Antibody Fv variants against RBM26

The target is human RNA-binding protein 26 (RBM26): TKLELRKVPPELNNISKLNEHFSRFGTLVNLQVAYNGDPEGALIQFATYEEAKKAISSTEAVLNNRFIKVYWHRE

The starting Fv, numbered sequentially along each chain, is: VH: QVQLQESGAGLVKPSETLSLTCGVAGGSFSNYHWSWIRQPPGKGLEWIGEIFHSGSTNYNPSLKSRVTISVDTSKSQFSLKLSSVTAADTAVYYCARYPFYSYTDTGWFDYWGQGTLVTVSS VL: DIQMTQSPSILSASVGDRVTITCRASQSIDSWLAWYQQKPGKAPTLVIYDASSLESGVPSRFSGTESGTEFTLTISSLQPDDFATYYCQQYDIYPLTFGQGTKLEIK

Here is the predicted structure of the unmutated complex.
């Protein structure tokens, strides 16, 4: 249910911007910017797997930046 | 097969606006970034910017104040306007396609138009 | 902005020669680098993507390698069709940037 973002430009790596993009795929239950000490990293957690799967399967660039990478988070 | 074709005026006066259109044939217009790239005679390539079919744009910061890229999905066309041109804007202008298949697979310009020379001259 | 610096600017060679062209990125770009070939009056065409992967239809005499921020295009046995200008291009971050080019000329 968790997605990890990398290479988010620091000026766009904030809760408001990330919520604006990702909430369209489902209900967000956790959103952490600068994840794990990386100013370009973020953690996005959806309420369900299906919502997370919809988000990672999207062909729309995150925050209009096609170089932002989205991965399944691994604990 | 995807084919791209640039069109527009080949001569533009200084301080005026350069305007080009790229027609796209033979493939889907959706889910691709459509780019403009230029090359001054005898010199290298410069990325101008790109547009997604939704209308979202990204511009080279060096040109952003003068560049507008737009899309007409009903005609499978996208366009470039570059305002306040000078002789430095004389170049061959290319349109090109950049596919976006996944968040972990970023790519390259896979289809290019033939290019069109635009000369800025009094 | 990531600056891409190519060397040499001009390379003179004969058919059958082994030639190398280098491109250095001003910062790490992982393997997100392409090589293009451009002949006079024509649009560039892709030769190598992801630093070392050969584009479909490109002869196997072309190869790409990387070491840190330095990328190399090699042509193992130069053919007449290979005389052209070559550009590297990074696609790691905006803005997309190209090297200044290497013109490969017949000696």
């Amino acid at each position: 249910t968790k997605l990890e973002l990398r290479k988010v430009p620091p000026e766009l790596n904030n809760i408001s911007k990330l919520n604006e993009h990702f909430s369209r795929f489902g209900t967000l239950v956790n959103l952490q910017v600068a994840y794990n000490g990386d100013p370009e990293g973020a953690l996005i957690q959806f309420a369900t797997y299906e919502e997370a799967k919809k988000a990672i399967s999207s062909t729309e660039a995150v925050l209009n930046n096609r170089f932002i990478k989205v991965y399944w988070h691994r604990e | 097969q995807v084919q791209l074709q640039e069109s527009g005026a080949g001569l533009v006066k200084p301080s005026e606006t350069l305007s080009l259109t790229c027609g796209v044939a033979g493939g889907s217009f959706s889910n691709y970034h459509w780019s403009w790239i230029r090359q001054p005679p005898g010199k290298g390539l410069e990325w101008i910017g790109e547009i997604f079919h939704s209308g979202s744009t990204n511009y080279n910061p060096s040109l952003k104040s003068r560049v507008t890229i737009s899309v007409d999905t009903s005609k499978s066309q996208f366009s470039l306007k570059l305002s306040s041109v000078t002789a430095a804007d004389t170049a061959v202008y290319y349109c090109a396609r950049y596919p976006f298949y996944s968040y972990t697979d970023t790519g390259w310009f896979d289809y290019w138009g033939q290019g069109t020379l635009v000369t800025v001259s009094s | 902005d990531i600056q891409m610096t190519q060397s040499p600017s001009i390379l003179s060679a004969s058919v059958g020669d082994r030639v190398t062209i280098t491109c250095r990125a001003s910062q790490s770009i992982d393997s997100w680098l392409a090589w293009y070939q451009q002949k006079p009056g024509k649009a560039p065409t892709l030769v190598i993507y992801d630093a070392s992967s050969l584009e479909s239809g490109v002869p196997s005499r072309f190869s790409g390698t990387e070491s840190g921020t330095e990328f190399t295009l090699t042509i193992s046995s130069l053919q007449p069709d290979d005389f052209a200008t070559y550009y590297c291009q990074q696609y790691d971050i905006y803005p997309l940037t190209f090297g200044q080019g290497t013109k490969l000329e017949i000696k």

Every structure and every verdict on binding here comes from prediction, not measurement.

1. The first mutant changes F to N at heavy position 52, in CDR-H2, where the phenylalanine only grazes target T59 and E60. Predicted affinity is about the same, and the starting design remains the baseline. The asparagine finds no steady partner, while heavy F100 gains packing on target A61 and light D92 loses its backbone hydrogen bond to target K7. The phenyl ring probably contributes little here.

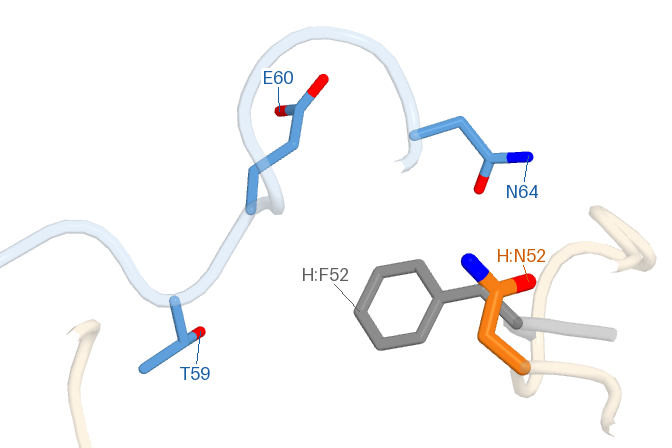
F to N at heavy position 52, with the old side chain in gray, the new one in orange, and target T59, E60 and N64 in blue. Here and below, any dashes link polar atoms that lie close in one sampled model; the text goes by what most predictions agree on, which may be fewer bonds.

2. In CDR-L3, Y to M at light position 94 replaces a ring that rests against target N65 and F67. This mutant is predicted to bind worse, so the tyrosine stays. The model cannot place the complex reliably, leaving no new contacts to interpret. A flexible methionine may be a poor stand-in for a flat ring beside target F67.

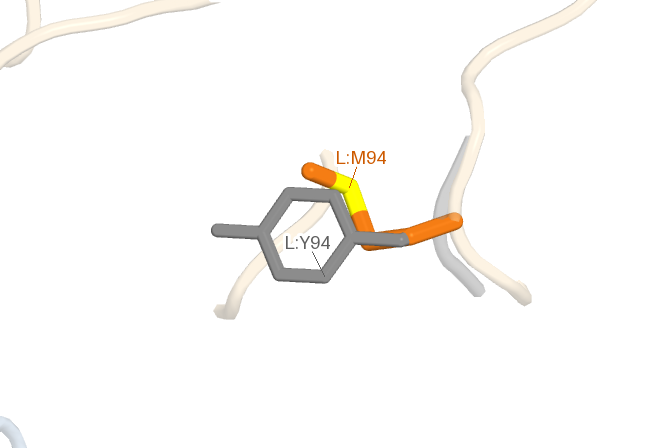
Y to M at light position 94, with the baseline binder overlaid on the mutant's pose.

3. Next comes F to Q at heavy position 52, again replacing the ring that brushes target T59 and E60. The substitution is predicted to be harmless but no help, and is not kept. The glutamine hydrogen-bonds to target N64 and the backbone of target A61. Nearby contacts shuffle: heavy H33 and H53 gain hydrogen bonds to target T59, while heavy N31 loses its own. Gains and losses plausibly cancel.

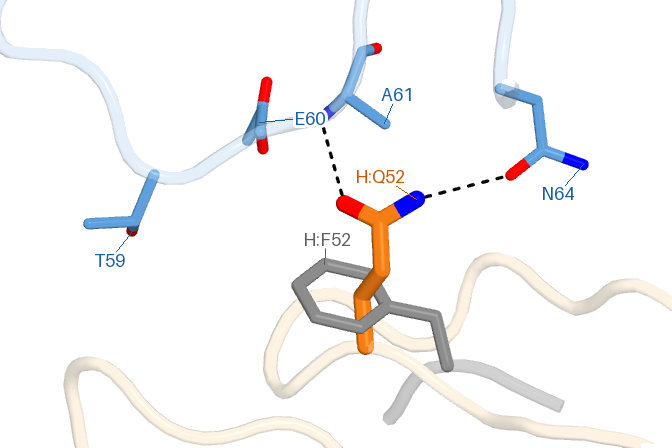
F to Q at heavy position 52, with target T59, E60, A61 and N64.

4. F to Y at heavy position 52 adds a hydroxyl to that same ring at the edge of target T59 and E60. The modelled interaction gets stronger, and this mutant becomes the baseline. The tyrosine packs against both residues and hydrogen-bonds to T59 and the backbone of E60. It probably suits this target loop by combining a packing surface with a polar tip, whereas the amides lack the ring and phenylalanine lacks the tip.

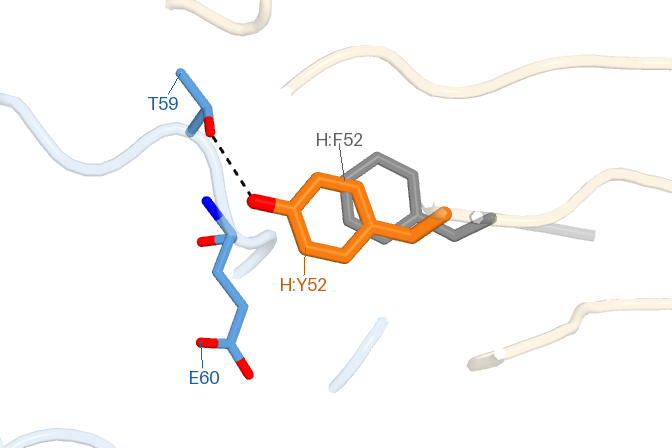
F to Y at heavy position 52, with target T59 and E60.

5. In CDR-H3, Y to T at heavy position 98 shrinks a side chain that lies against target R66. Predicted affinity hardly moves, and the baseline stands. Threonine still touches R66, and heavy E50 now packs there too, but heavy Y52 loses its packing on target E60. The large ring appears dispensable at this position.

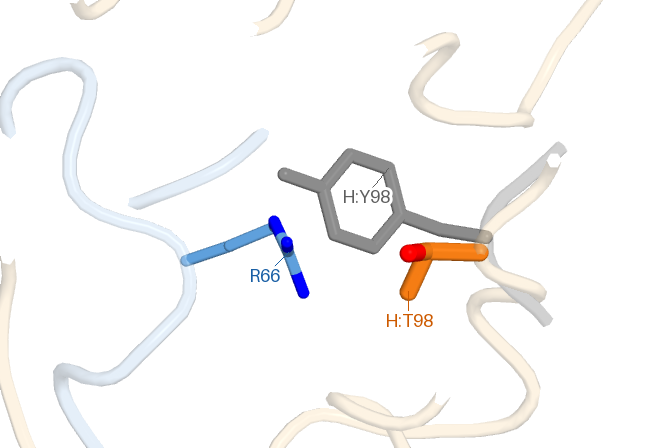
Y to T at heavy position 98, with target R66.

6. Y to S at heavy position 98 replaces the same ring against target R66. Predicted affinity is much higher, and the serine is carried forward. It hydrogen-bonds to R66, while heavy F100 gains packing on target E60 and A61, and heavy Y103 on A61. Heavy Y52 gives up its hydrogen bond to the target T59 side chain and its packing on E60. A very small polar residue may let CDR-H3 settle closer while still engaging the arginine. Threonine also has a hydroxyl, but its extra methyl group may hinder that fit.

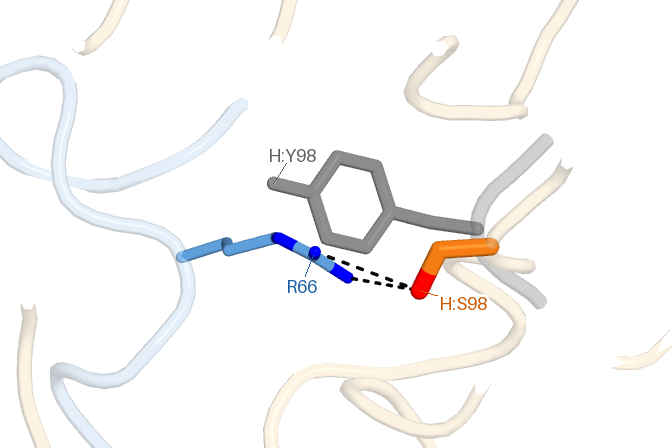
Y to S at heavy position 98, with target R66.

7. E to Q at heavy position 50, in CDR-H2, neutralizes a residue that forms a salt bridge with target R66. By the model, this mutant is far less likely to bind, and the glutamate is retained. No trustworthy pose emerges. Because glutamine is close to glutamate in size and shape, the negative charge is probably what matters.

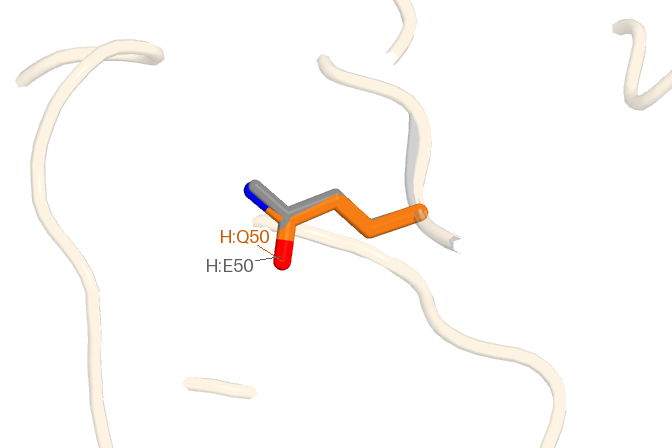
E to Q at heavy position 50, with the baseline binder overlaid on the mutant's pose.

8. I to Q at light position 93 alters a CDR-L3 residue in marginal contact with target F67. The mutant is predicted to bind about as well as the baseline and is not adopted. Glutamine likewise only skims F67. Light D30 gains a salt bridge to target K7 and light D92 packs against that lysine, apparently to little effect.

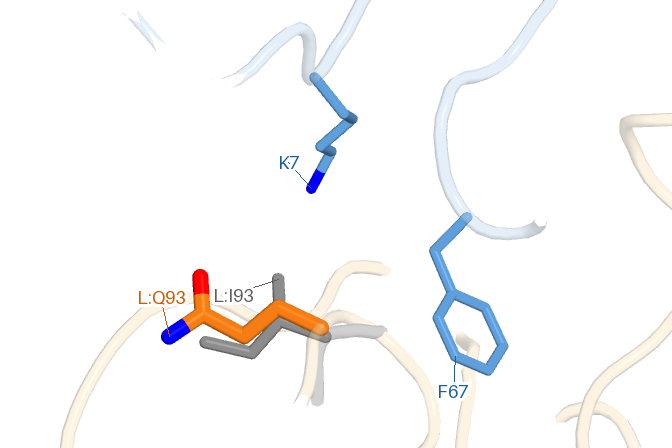
I to Q at light position 93, with target K7 and F67.

9. I to H at light position 93 puts a ring where isoleucine grazes target F67. The modelled interaction is essentially unchanged, as is the baseline. Histidine makes no more of F67, although light D30 forms salt bridges with target R6 and K7, and heavy Y103 adds a backbone hydrogen bond to target K69. Such salt bridges may be worth little if they are exposed to water.

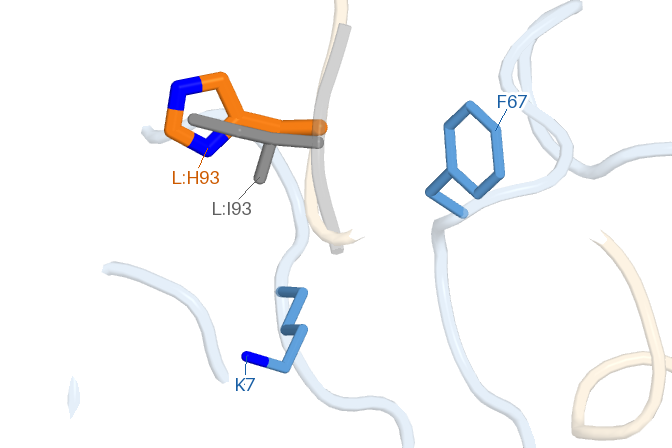
I to H at light position 93, with target K7 and F67.

10. G to E at heavy position 107 adds an acidic side chain where CDR-H3 lightly touches target R66 and F67. The substitution is predicted to be very harmful, so the glycine stays. The model finds no dependable arrangement for the complex. Despite the nearby arginine, there may be no room for glutamate, or the loop may need a backbone shape that glycine allows.

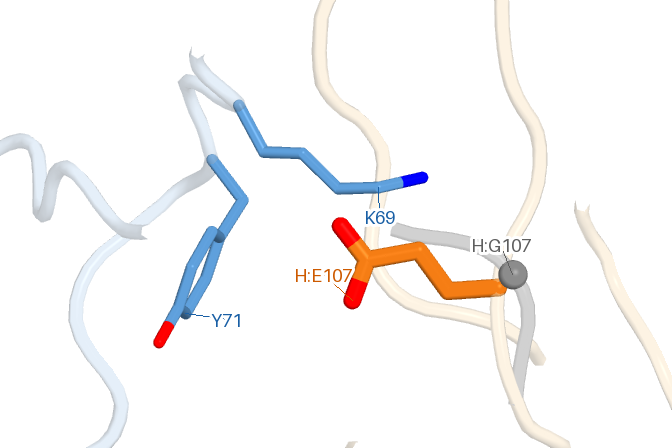
G to E at heavy position 107, with target K69 and Y71 and the baseline binder overlaid on the mutant's pose.

11. F to L at heavy position 100 replaces a CDR-H3 ring that lies across target T59, E60, A61 and R66. Predicted affinity is much lower, and the mutant is set aside. Leucine keeps only the packing on T59. Heavy N31 also loses its hold on that threonine, and heavy Y52 loses a hydrogen bond to its backbone. The ring probably both covers this target loop and positions it for neighboring binder residues.

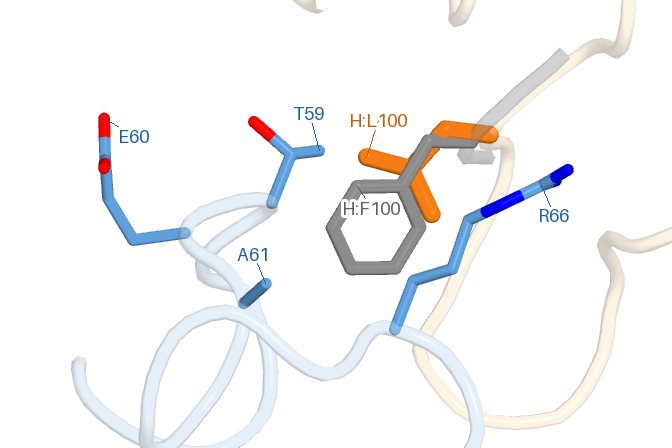
F to L at heavy position 100, with target T59, E60, A61 and R66.

12. I to R at light position 93 puts a positive charge in place of the isoleucine skimming target F67. This mutant is predicted to bind slightly better and becomes the baseline. The arginine sits near target K7, normally an unfavorable pairing of like charges. Meanwhile, light D30 forms a salt bridge with K7, light D92 packs against it, and heavy Y103 gains a backbone hydrogen bond to target K69. Each of those gains also appears with glutamine or histidine, so they do not explain the small advantage.

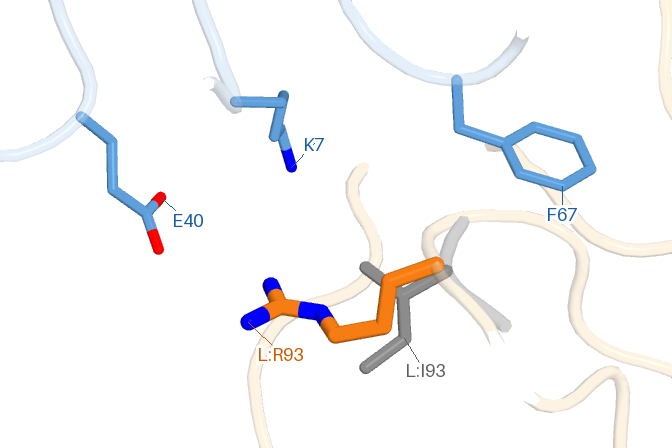
I to R at light position 93, with target K7, E40 and F67.

13. F to S at heavy position 100 swaps the ring spanning target T59, E60, A61 and R66 for a small polar group. The modelled interaction gets slightly weaker, and phenylalanine is kept. Serine scarcely reaches T59 and R66, and heavy N31 and Y52 again lose their contacts with T59. Both replacements suggest a preference for the ring, but the contacts do not explain why serine costs less than leucine, and the baselines differ.

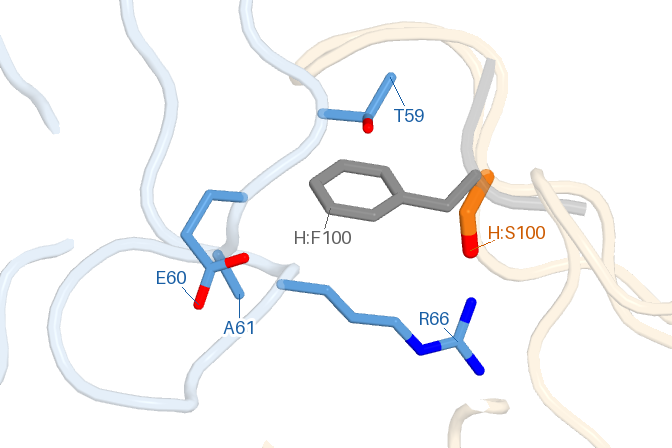
F to S at heavy position 100, with target T59, E60, A61 and R66.

14. In CDR-H1, H to Q at heavy position 33 changes a residue that leans on target R66. Predicted affinity is lower, so the baseline holds. Glutamine keeps the packing and adds a hydrogen bond to R66. However, heavy Y52 trades the backbone of target T59 for target A61, N64 and R66, and heavy N31 lets go of T59. That rearrangement may cost more than the new bonds return.

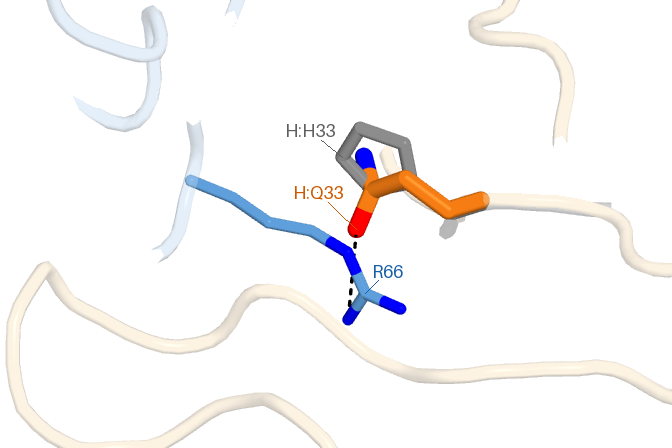
H to Q at heavy position 33, with target R66.

15. H to Y at heavy position 33 sets a larger ring where histidine meets target R66. The substitution is predicted to be slightly helpful and is kept. Tyrosine packs against R66, heavy T106 now does so too, and the contacts with target T59 survive. Taken with the glutamine result, this suggests that a flat ring is the better neighbor for the arginine's planar charged group.

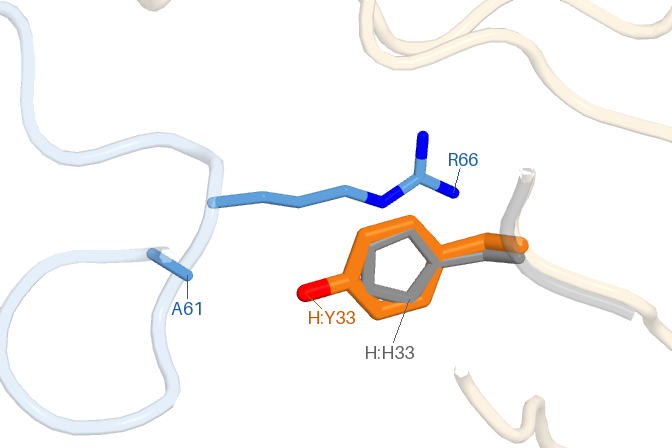
H to Y at heavy position 33, with target A61 and R66.

The best design overall carries F to Y at heavy position 52, Y to S at heavy position 98, I to R at light position 93 and H to Y at heavy position 33. It is predicted to bind far better than the start, and its interface is modelled with confidence.

Its sequence is: VH: QVQLQESGAGLVKPSETLSLTCGVAGGSFSNYYWSWIRQPPGKGLEWIGEIYHSGSTNYNPSLKSRVTISVDTSKSQFSLKLSSVTAADTAVYYCARSPFYSYTDTGWFDYWGQGTLVTVSS VL: DIQMTQSPSILSASVGDRVTITCRASQSIDSWLAWYQQKPGKAPTLVIYDASSLESGVPSRFSGTESGTEFTLTISSLQPDDFATYYCQQYDRYPLTFGQGTKLEIK

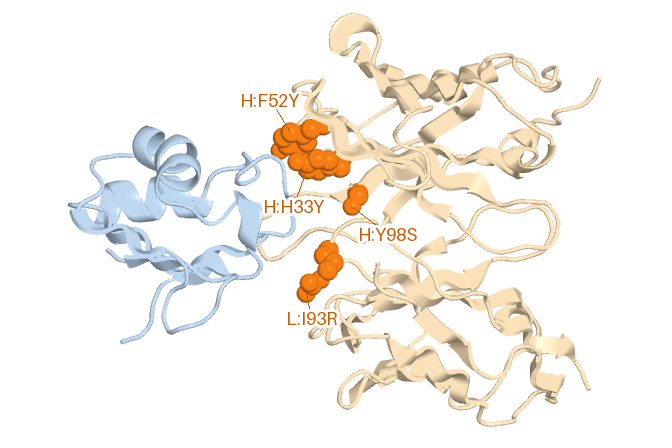
The whole final complex, with the target in pale blue, the binder in pale orange, and side chains that differ from the start as orange spheres.

The predictions favor a binder built around target R66, with an acid at heavy 50, a ring at heavy 33 and a small, unbranched serine at heavy 98. Along target T59 to A61, they favor phenylalanine at heavy 100 and tyrosine at heavy 52. Beside target F67, they prefer tyrosine to methionine at light 94. Light 93 is tolerant, and arginine's slight edge may reflect the salt bridge it makes with target E40 in the final model. Heavy Y103 packs broadly, light Y91 and L96 meet target F67, and light D30 and D92 pair with target K7, though no mutant tests these positions.

The predictions argue against neutralizing heavy E50, putting glutamate in place of heavy G107, or removing the rings at heavy 33, heavy 100 and light 94. Extra hydrogen bonds and salt bridges do not by themselves raise predicted affinity, especially when they displace existing contacts.